# Side-chain swaps in a minibinder against a Lachnospiraceae helix-turn-helix protein

The site on this target, a DNA-binding helix-turn-helix protein from Lachnospiraceae, poses a problem of mixed chemistry. Aromatic and aliphatic side chains lie among charged groups and exposed backbone, so a binder must cover the nonpolar surface while accommodating its polar neighbours.

Target sequence: MEYPVLDAKATGARIKEIRKAYHIKVEEIARFMGFESDQAVYKWQRGDSLPTVDNLYALSRLFGTSVDDILRGSREKDESSSLPVYRDFYETKLAG

Starting 64-residue minibinder: MTLEELFEEAERLGKEGKYKEEAEVIKRILEMIKGMKDRDLLERAFALKRAAAKNKELAKAINQ

In silico complex, binder last:
């Protein structure tokens, strides 16, 4: 198996995808992180930088996903785009 | 309405499937705590927002 490498552009696109799916604004992410501005979050989404480990942990809490579900690597793009992790989502009973 | 009452109302609305109303209550919660640096309240509010979005997507999938 080749050594996996992170894809900052794909990771940033994934962050944008998840936040849009949950209707979370960029400013709300920045506020959750305690940032003074939303510039860092826009840089992540563009792939200009990766979140730090602490940022990824906070994002996983905010998104209710694993850190691994947020990160995209060169080898994971082909398989990790499937949604087996969402079986708990579909199996969760609606309270109402 | 108190902050706790708003959290309870959002949860009730989500259980009743009133997702648009739930989203409005969550928006009020986020506005009410905007100046506070209470990380636990922020996490709780975003947990409601995630649950609302997931429930709405599930309802759409069932209806298709």
């Amino acid at each position: 198996m080749e050594y996996p490498v992170l894809d900052a552009k794909a990771t940033g696109a994934r962050i944008k995808e998840i936040r849009k799916a949950y209707h979370i604004k960029v400013e709300e992410i920045a506020r959750f992180m305690g940032f003074e501005s939303d510039q860092a979050v826009y840089k992540w989404q563009r792939g200009d930088s990766l979140p730090t480990v602490d940022n990824l942990y906070a994002l996983s809490r905010l998104f209710g996903t694993s850190v691994d579900d947020i990160l995209r690597g060169s080898r994971e793009k082909d398989e990790s785009s499937s949604l087996p992790v969402y079986r708990d989502f579909y199996e969760t009973k609606l309270a109402g | 309405m108190t902050l706790e009452e708003l959290f309870e109302e959002a949860e009730r609305l989500g259980k009743e499937g009133k997702y648009k109303e739930e989203a409005e209550v969550i928006k009020r919660i986020l506005e009410m705590i905007k100046g506070m640096k209470d990380r636990d309240l922020l996490e709780r509010a975003f947990a409601l927002k995630r649950a609302a979005a997931k429930n709405k997507e599930l309802a759409k999938a069932i209806n298709q």

All structures and binding outcomes here are predicted, and none is measured.

The starting binder docks mainly through helix 3. Its F46 rests against target E28, F32 and L62, its K49 and R50 hydrogen-bond to the target backbone, and its A53 and K54 cover target Y22. Each mutant is made from and compared with the working design, the best sequence so far, and every swap refers to a binder residue.

## 1. L30→P, R39→H, L58→K

This mutant comes out behind in the prediction and cannot be docked with confidence. Binder L30 and R39 originally only graze the target, whereas L58 lies against target Y90 and L94. Proline may disrupt helix 2, and lysine may suit that nonpolar contact poorly, but their effects are not separable.

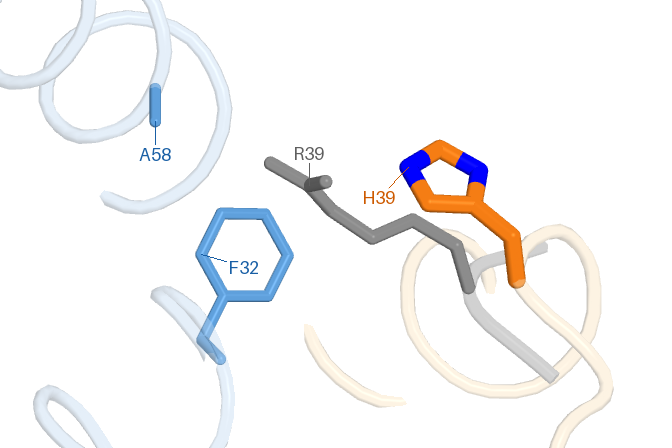
R39→H near target F32 and A58, with the mutant overlaid on the earlier pose, the old side chain gray, the new one orange and target residues blue. In every panel, a dashed line is a polar contact in that particular model; the description keeps to bonds found in a majority of the models.

## 2. I33→L, K49→Y, K54→I

Together these swaps are expected to reduce affinity. In the working design, K49 hydrogen-bonds to the backbone of target H23 and forms a salt bridge with target E28, K54 meets target Y22 and F89, and I33 brushes target R31. No reliable pose emerges, but tyrosine lacks the charge that the salt bridge requires.

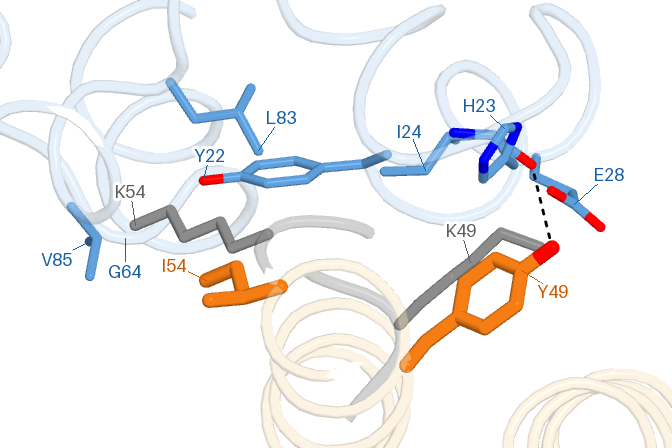
K54→I and K49→Y with target residues including Y22, H23, E28 and V85.

## 3. K15→R, M32→R, L42→W

The prediction is essentially unchanged, and the swaps are not kept. Binder positions 15 and 32 have no stable contact before or after. At position 42, tryptophan trades leucine's contact with target R31 for one with F32, while the pose shifts and binder L58 loses target L94.

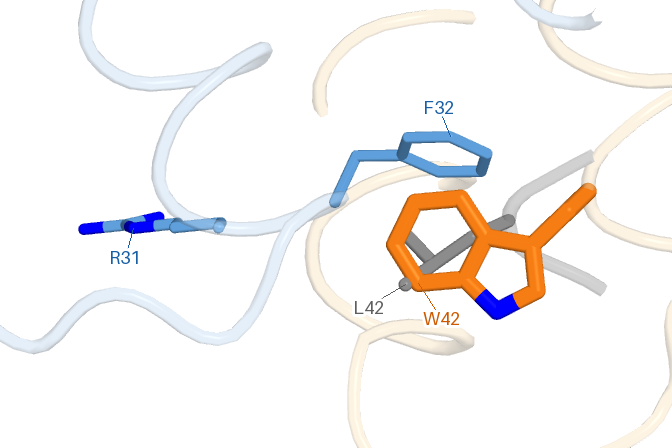
L42→W beside target R31 and F32.

## 4. K15→W, K49→N, N55→Y

By the model, this mutant is less likely to bind, and its placement is uncertain. Of the replaced residues, only K49 engages the target steadily. Asparagine is shorter and neutral, so losing the salt bridge to target E28 is a plausible cause, although the other swaps may contribute.

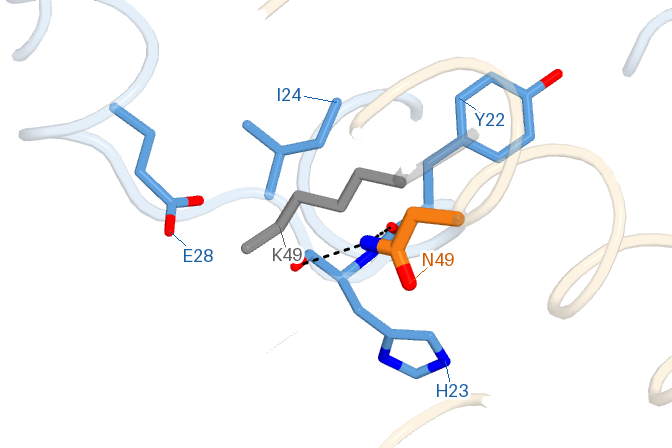
K49→N beside target Y22, H23, I24 and E28.

## 5. G14→T, R50→S, E57→I

Predicted affinity falls, with no dependable pose. Binder R50 ordinarily lies along target Y22, L62, F63 and G64 and hydrogen-bonds to the backbone of target R61 and L62. Serine is probably too short to do the same. Binder G14 and E57 make no steady contact, though replacing them could affect the fold.

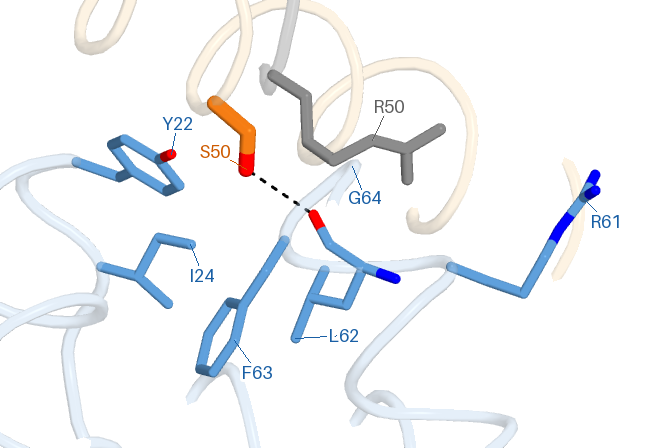
R50→S with target residues including Y22, R61, L62, F63 and G64.

## 6. G14→S, Y19→F, R50→L

This combination also trails the working design in the prediction and has no well-defined pose. Binder G14 and Y19 lie outside the interface. Leucine offers nonpolar bulk at position 50 but no side-chain hydrogen bonds, which suggests that arginine's reach and polar tip both matter. Neither this mutant nor the serine one isolates the position.

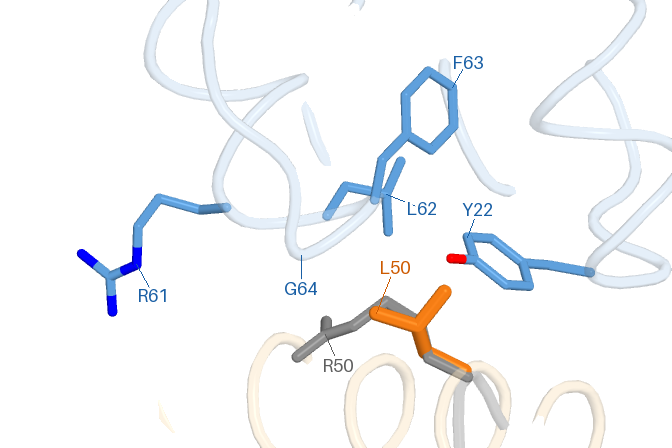
R50→L overlaid on the earlier pose, with target Y22, R61, L62, F63 and G64.

## 7. L58→I

The mutant is predicted to bind about as well as the working design and is not adopted. Binder L58, late in helix 3, touches target Y90 and L94. Isoleucine preserves its size and nonpolar character, but the pose is too uncertain to show whether those contacts survive.

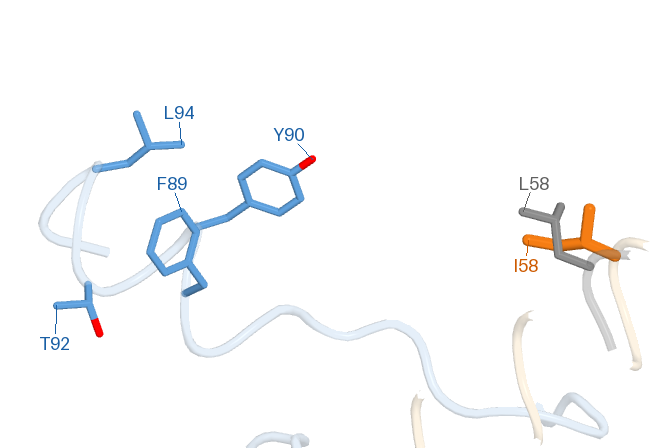
L58→I near target F89, Y90, T92 and L94.

## 8. E16→M, K34→E, F46→W

The model makes binding less likely and settles on no clear pose. Binder E16 has no stable target partner, but K34 lies against target R31, and F46 against target E28, F32 and L62. Tryptophan may be too bulky there. Any attraction between the new E34 and target R31 is insufficient to rescue the combination.

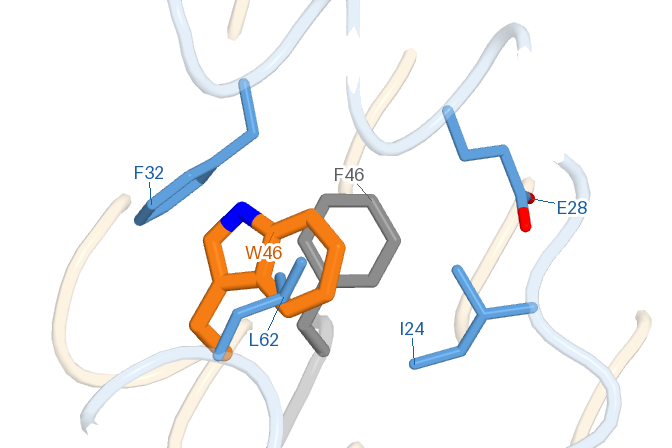
F46→W among target I24, E28, F32 and L62.

## 9. K49→R

This swap alone is expected to reduce affinity, and it leaves the docking unresolved. Arginine keeps the positive charge but ends in a broad, flat group. Charge alone therefore seems insufficient: lysine's compact amine may fit better between the backbone of target H23 and the carboxylate of target E28.

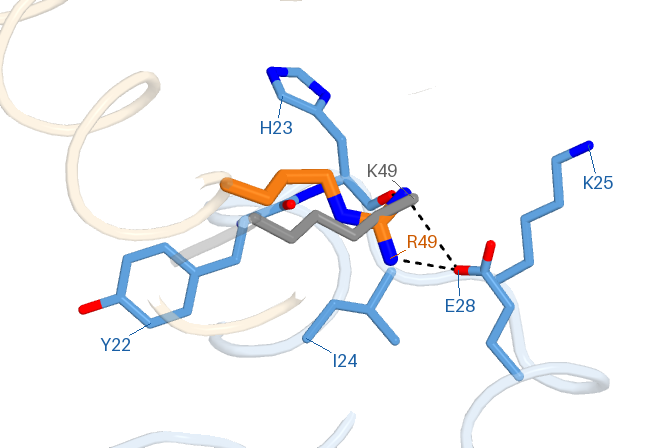
K49→R beside target Y22, H23, I24, K25 and E28.

## 10. K15→H, E16→R, N55→H

The mutant draws level in the prediction, so the working design stands. None of these positions, on helices 1 and 3, holds a steady target contact with either side chain. Elsewhere, binder R50 stops packing against target L62 and binder L58 loses target L94, at no evident cost.

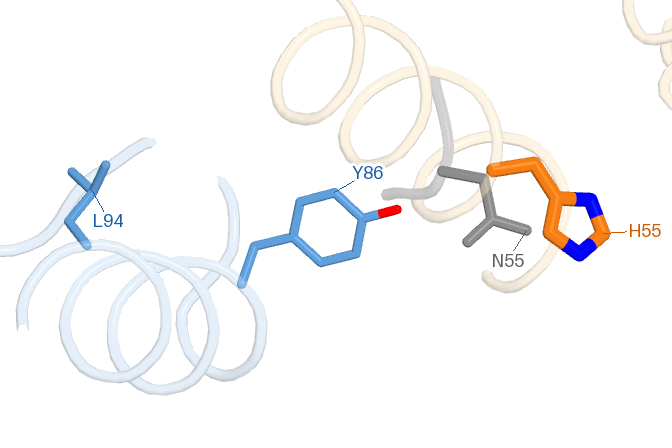
N55→H with target Y86 and L94.

## 11. K15→N

Expected affinity stays about the same, and the swap is set aside. Binder K15 sits on helix 1, outside the interface. The mutant nevertheless lacks a reliable pose, which the contacts do not explain; the starting pose may simply be easy to unsettle.

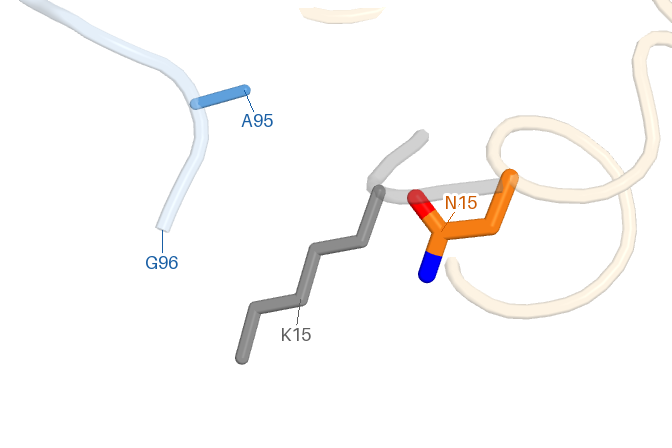
K15→N with target A95 and G96.

## 12. E43→F, F46→Y, K54→R

These swaps put the mutant behind in the prediction, without a trustworthy pose. Binder E43 originally touches target F32 and forms a salt bridge with target R61, which phenylalanine cannot make. Tyrosine adds a hydroxyl to the largely nonpolar contact at position 46, and arginine enlarges the residue facing target Y22 and F89. Any of these could be responsible.

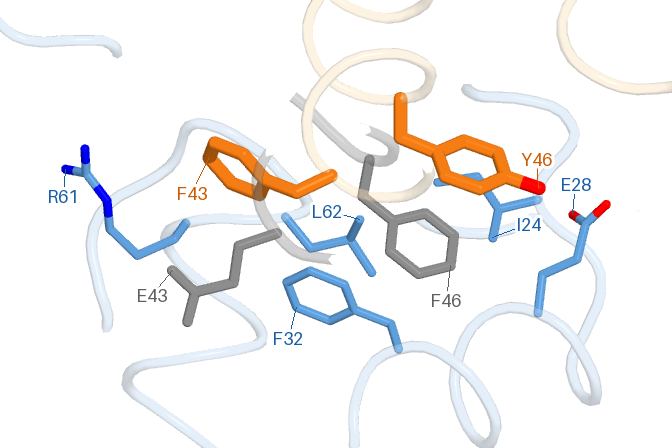
F46→Y and E43→F among target I24, E28, F32, R61 and L62.

## 13. E57→A

The prediction hardly moves, and the starting sequence remains the working design. Neither glutamate nor alanine at this helix 3 position engages the target steadily. As in mutant 10, packing lapses between binder R50 and target L62 and between binder L58 and target L94, suggesting that both contacts are dispensable.

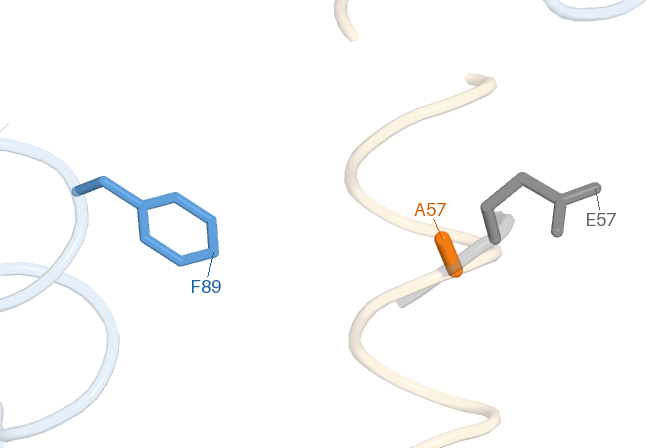
E57→A near target F89.

## 14. F46→L

This mutant comes out far ahead in the prediction and becomes the working design. Leucine keeps the contacts with target E28 and L62 but gives up target F32, against which binder R39 now packs. The gain comes even though binder R50 loses its hydrogen bond to target R61 and its packing with L62, and binder L58 loses target L94.

The lone swap earns the credit. A smaller aliphatic side chain probably lets helix 3 seat more comfortably than a rigid ring does, a reading consistent with the tryptophan and tyrosine mutants, although those carry other swaps.

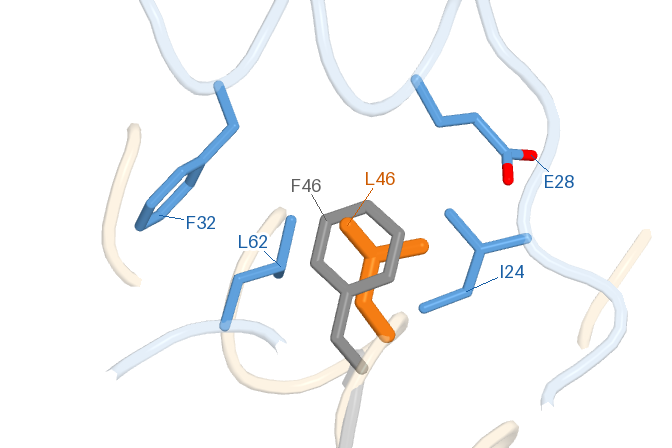
F46→L among target I24, E28, F32 and L62.

## 15. L42→W, E43→G, L58→I

The combination is expected to enhance affinity, and all three swaps are carried forward. In the L46 design, binder L42 touches target R31 and F32; tryptophan keeps both and extends to target E28. Glycine nearly abandons the contact of binder E43 with target F32, and position 58 has no steady partner before or after. Binder K37 gains a salt bridge to target E36, and binder R50 recovers its hydrogen bond to target R61. Binder R39 reaches target G34 but loses a hydrogen bond to the backbone of target F32.

L42→W and L58→I both appear earlier in neutral mutants. Glycine, or the smaller residue at 46, may now make room for the indole ring, but no swap is isolated here.

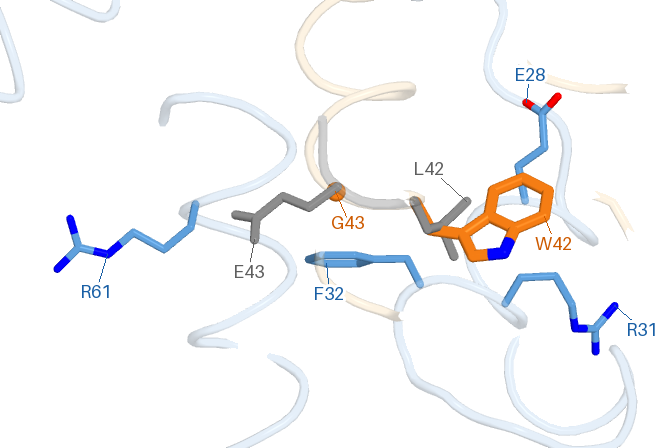
L42→W and E43→G beside target E28, R31, F32 and R61.

## 16. K27→E, A53→V, K54→E

By the model, this mutant is more likely to bind, and it replaces the working design. Position 27 on helix 2 stays out of the interface, while V53 offers target Y22 a larger nonpolar surface than alanine does. Binder E54 retains lysine's packing with target Y22 and V85 and adds a hydrogen bond to Y22, though it lies near the like-charged target D88.

Binder K49 now packs against target H23, binder L46 and K49 lose target I24, and binder R50 again loses its bond to target R61. Better engagement of Y22 plausibly outweighs these costs, but the credit cannot be divided among the swaps.

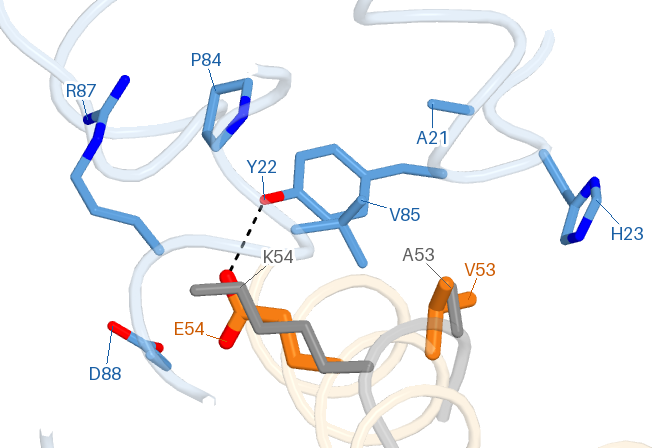
K54→E and A53→V with target residues including Y22, H23, V85 and D88.

## 17. K49→Y

The mutant falls far behind in the prediction, and lysine is retained. Tyrosine only skims target H23, giving up lysine's packing and backbone hydrogen bond there as well as the salt bridge to target E28. The pose shifts: binder R50 leaves target G64, binder E54 loses its hydrogen bond to target Y22, and binder E57 leaves target V85. K49 thus appears to hold much of helix 3 in register.

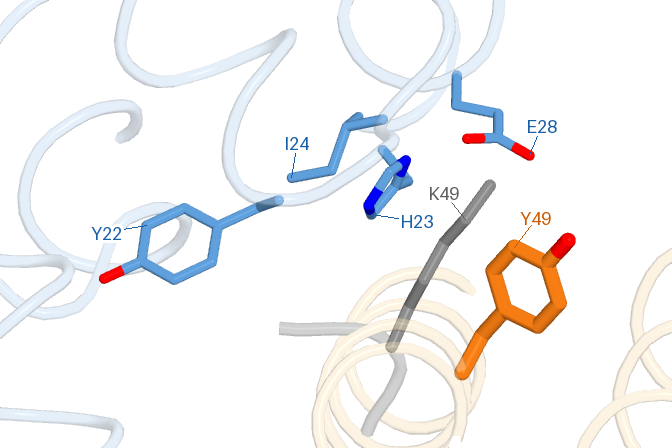
K49→Y beside target Y22, H23, I24 and E28.

## The resulting design and the target's preferences

The best design overall is mutant 16: MTLEELFEEAERLGKEGKYKEEAEVIERILEMIKGMKDRDLWGRALALKRAAVENKEIAKAINQ

It carries K27→E, L42→W, E43→G, F46→L, A53→V, K54→E and L58→I. It comes out far ahead of the start in the prediction, with a confidently modelled interface.

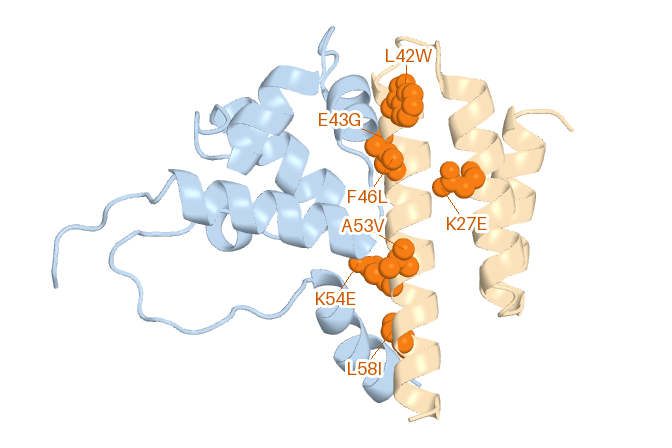
The whole final complex, with the target pale blue, the binder pale orange and side chains that differ from the start as orange spheres.

The predictions favor an interface carried by helix 3, and single swaps give the clearest evidence at binder positions 46 and 49. Leucine is preferred at 46, against target E28 and L62. Lysine is preferred at 49, where it links target E28 to the backbone of target H23. Combined swaps also support arginine at 50, which spans target Y22, F63 and G64 and hydrogen-bonds to the backbone of target L62.

Preferences around this core are less certain. At one end, the long R39 and broad W42 of the binder cover target F32 and its neighbours. At the other, nonpolar V53 and hydrogen-bonding E54 engage target Y22, binder E57 meets target V85, and binder I58 and A61 lie against target F89.

The predictions argue against aromatic rings at 46, against replacing lysine at 49 even with arginine, and more tentatively against short or nonpolar residues at 50. Swaps on helix 1 bring no predicted benefit.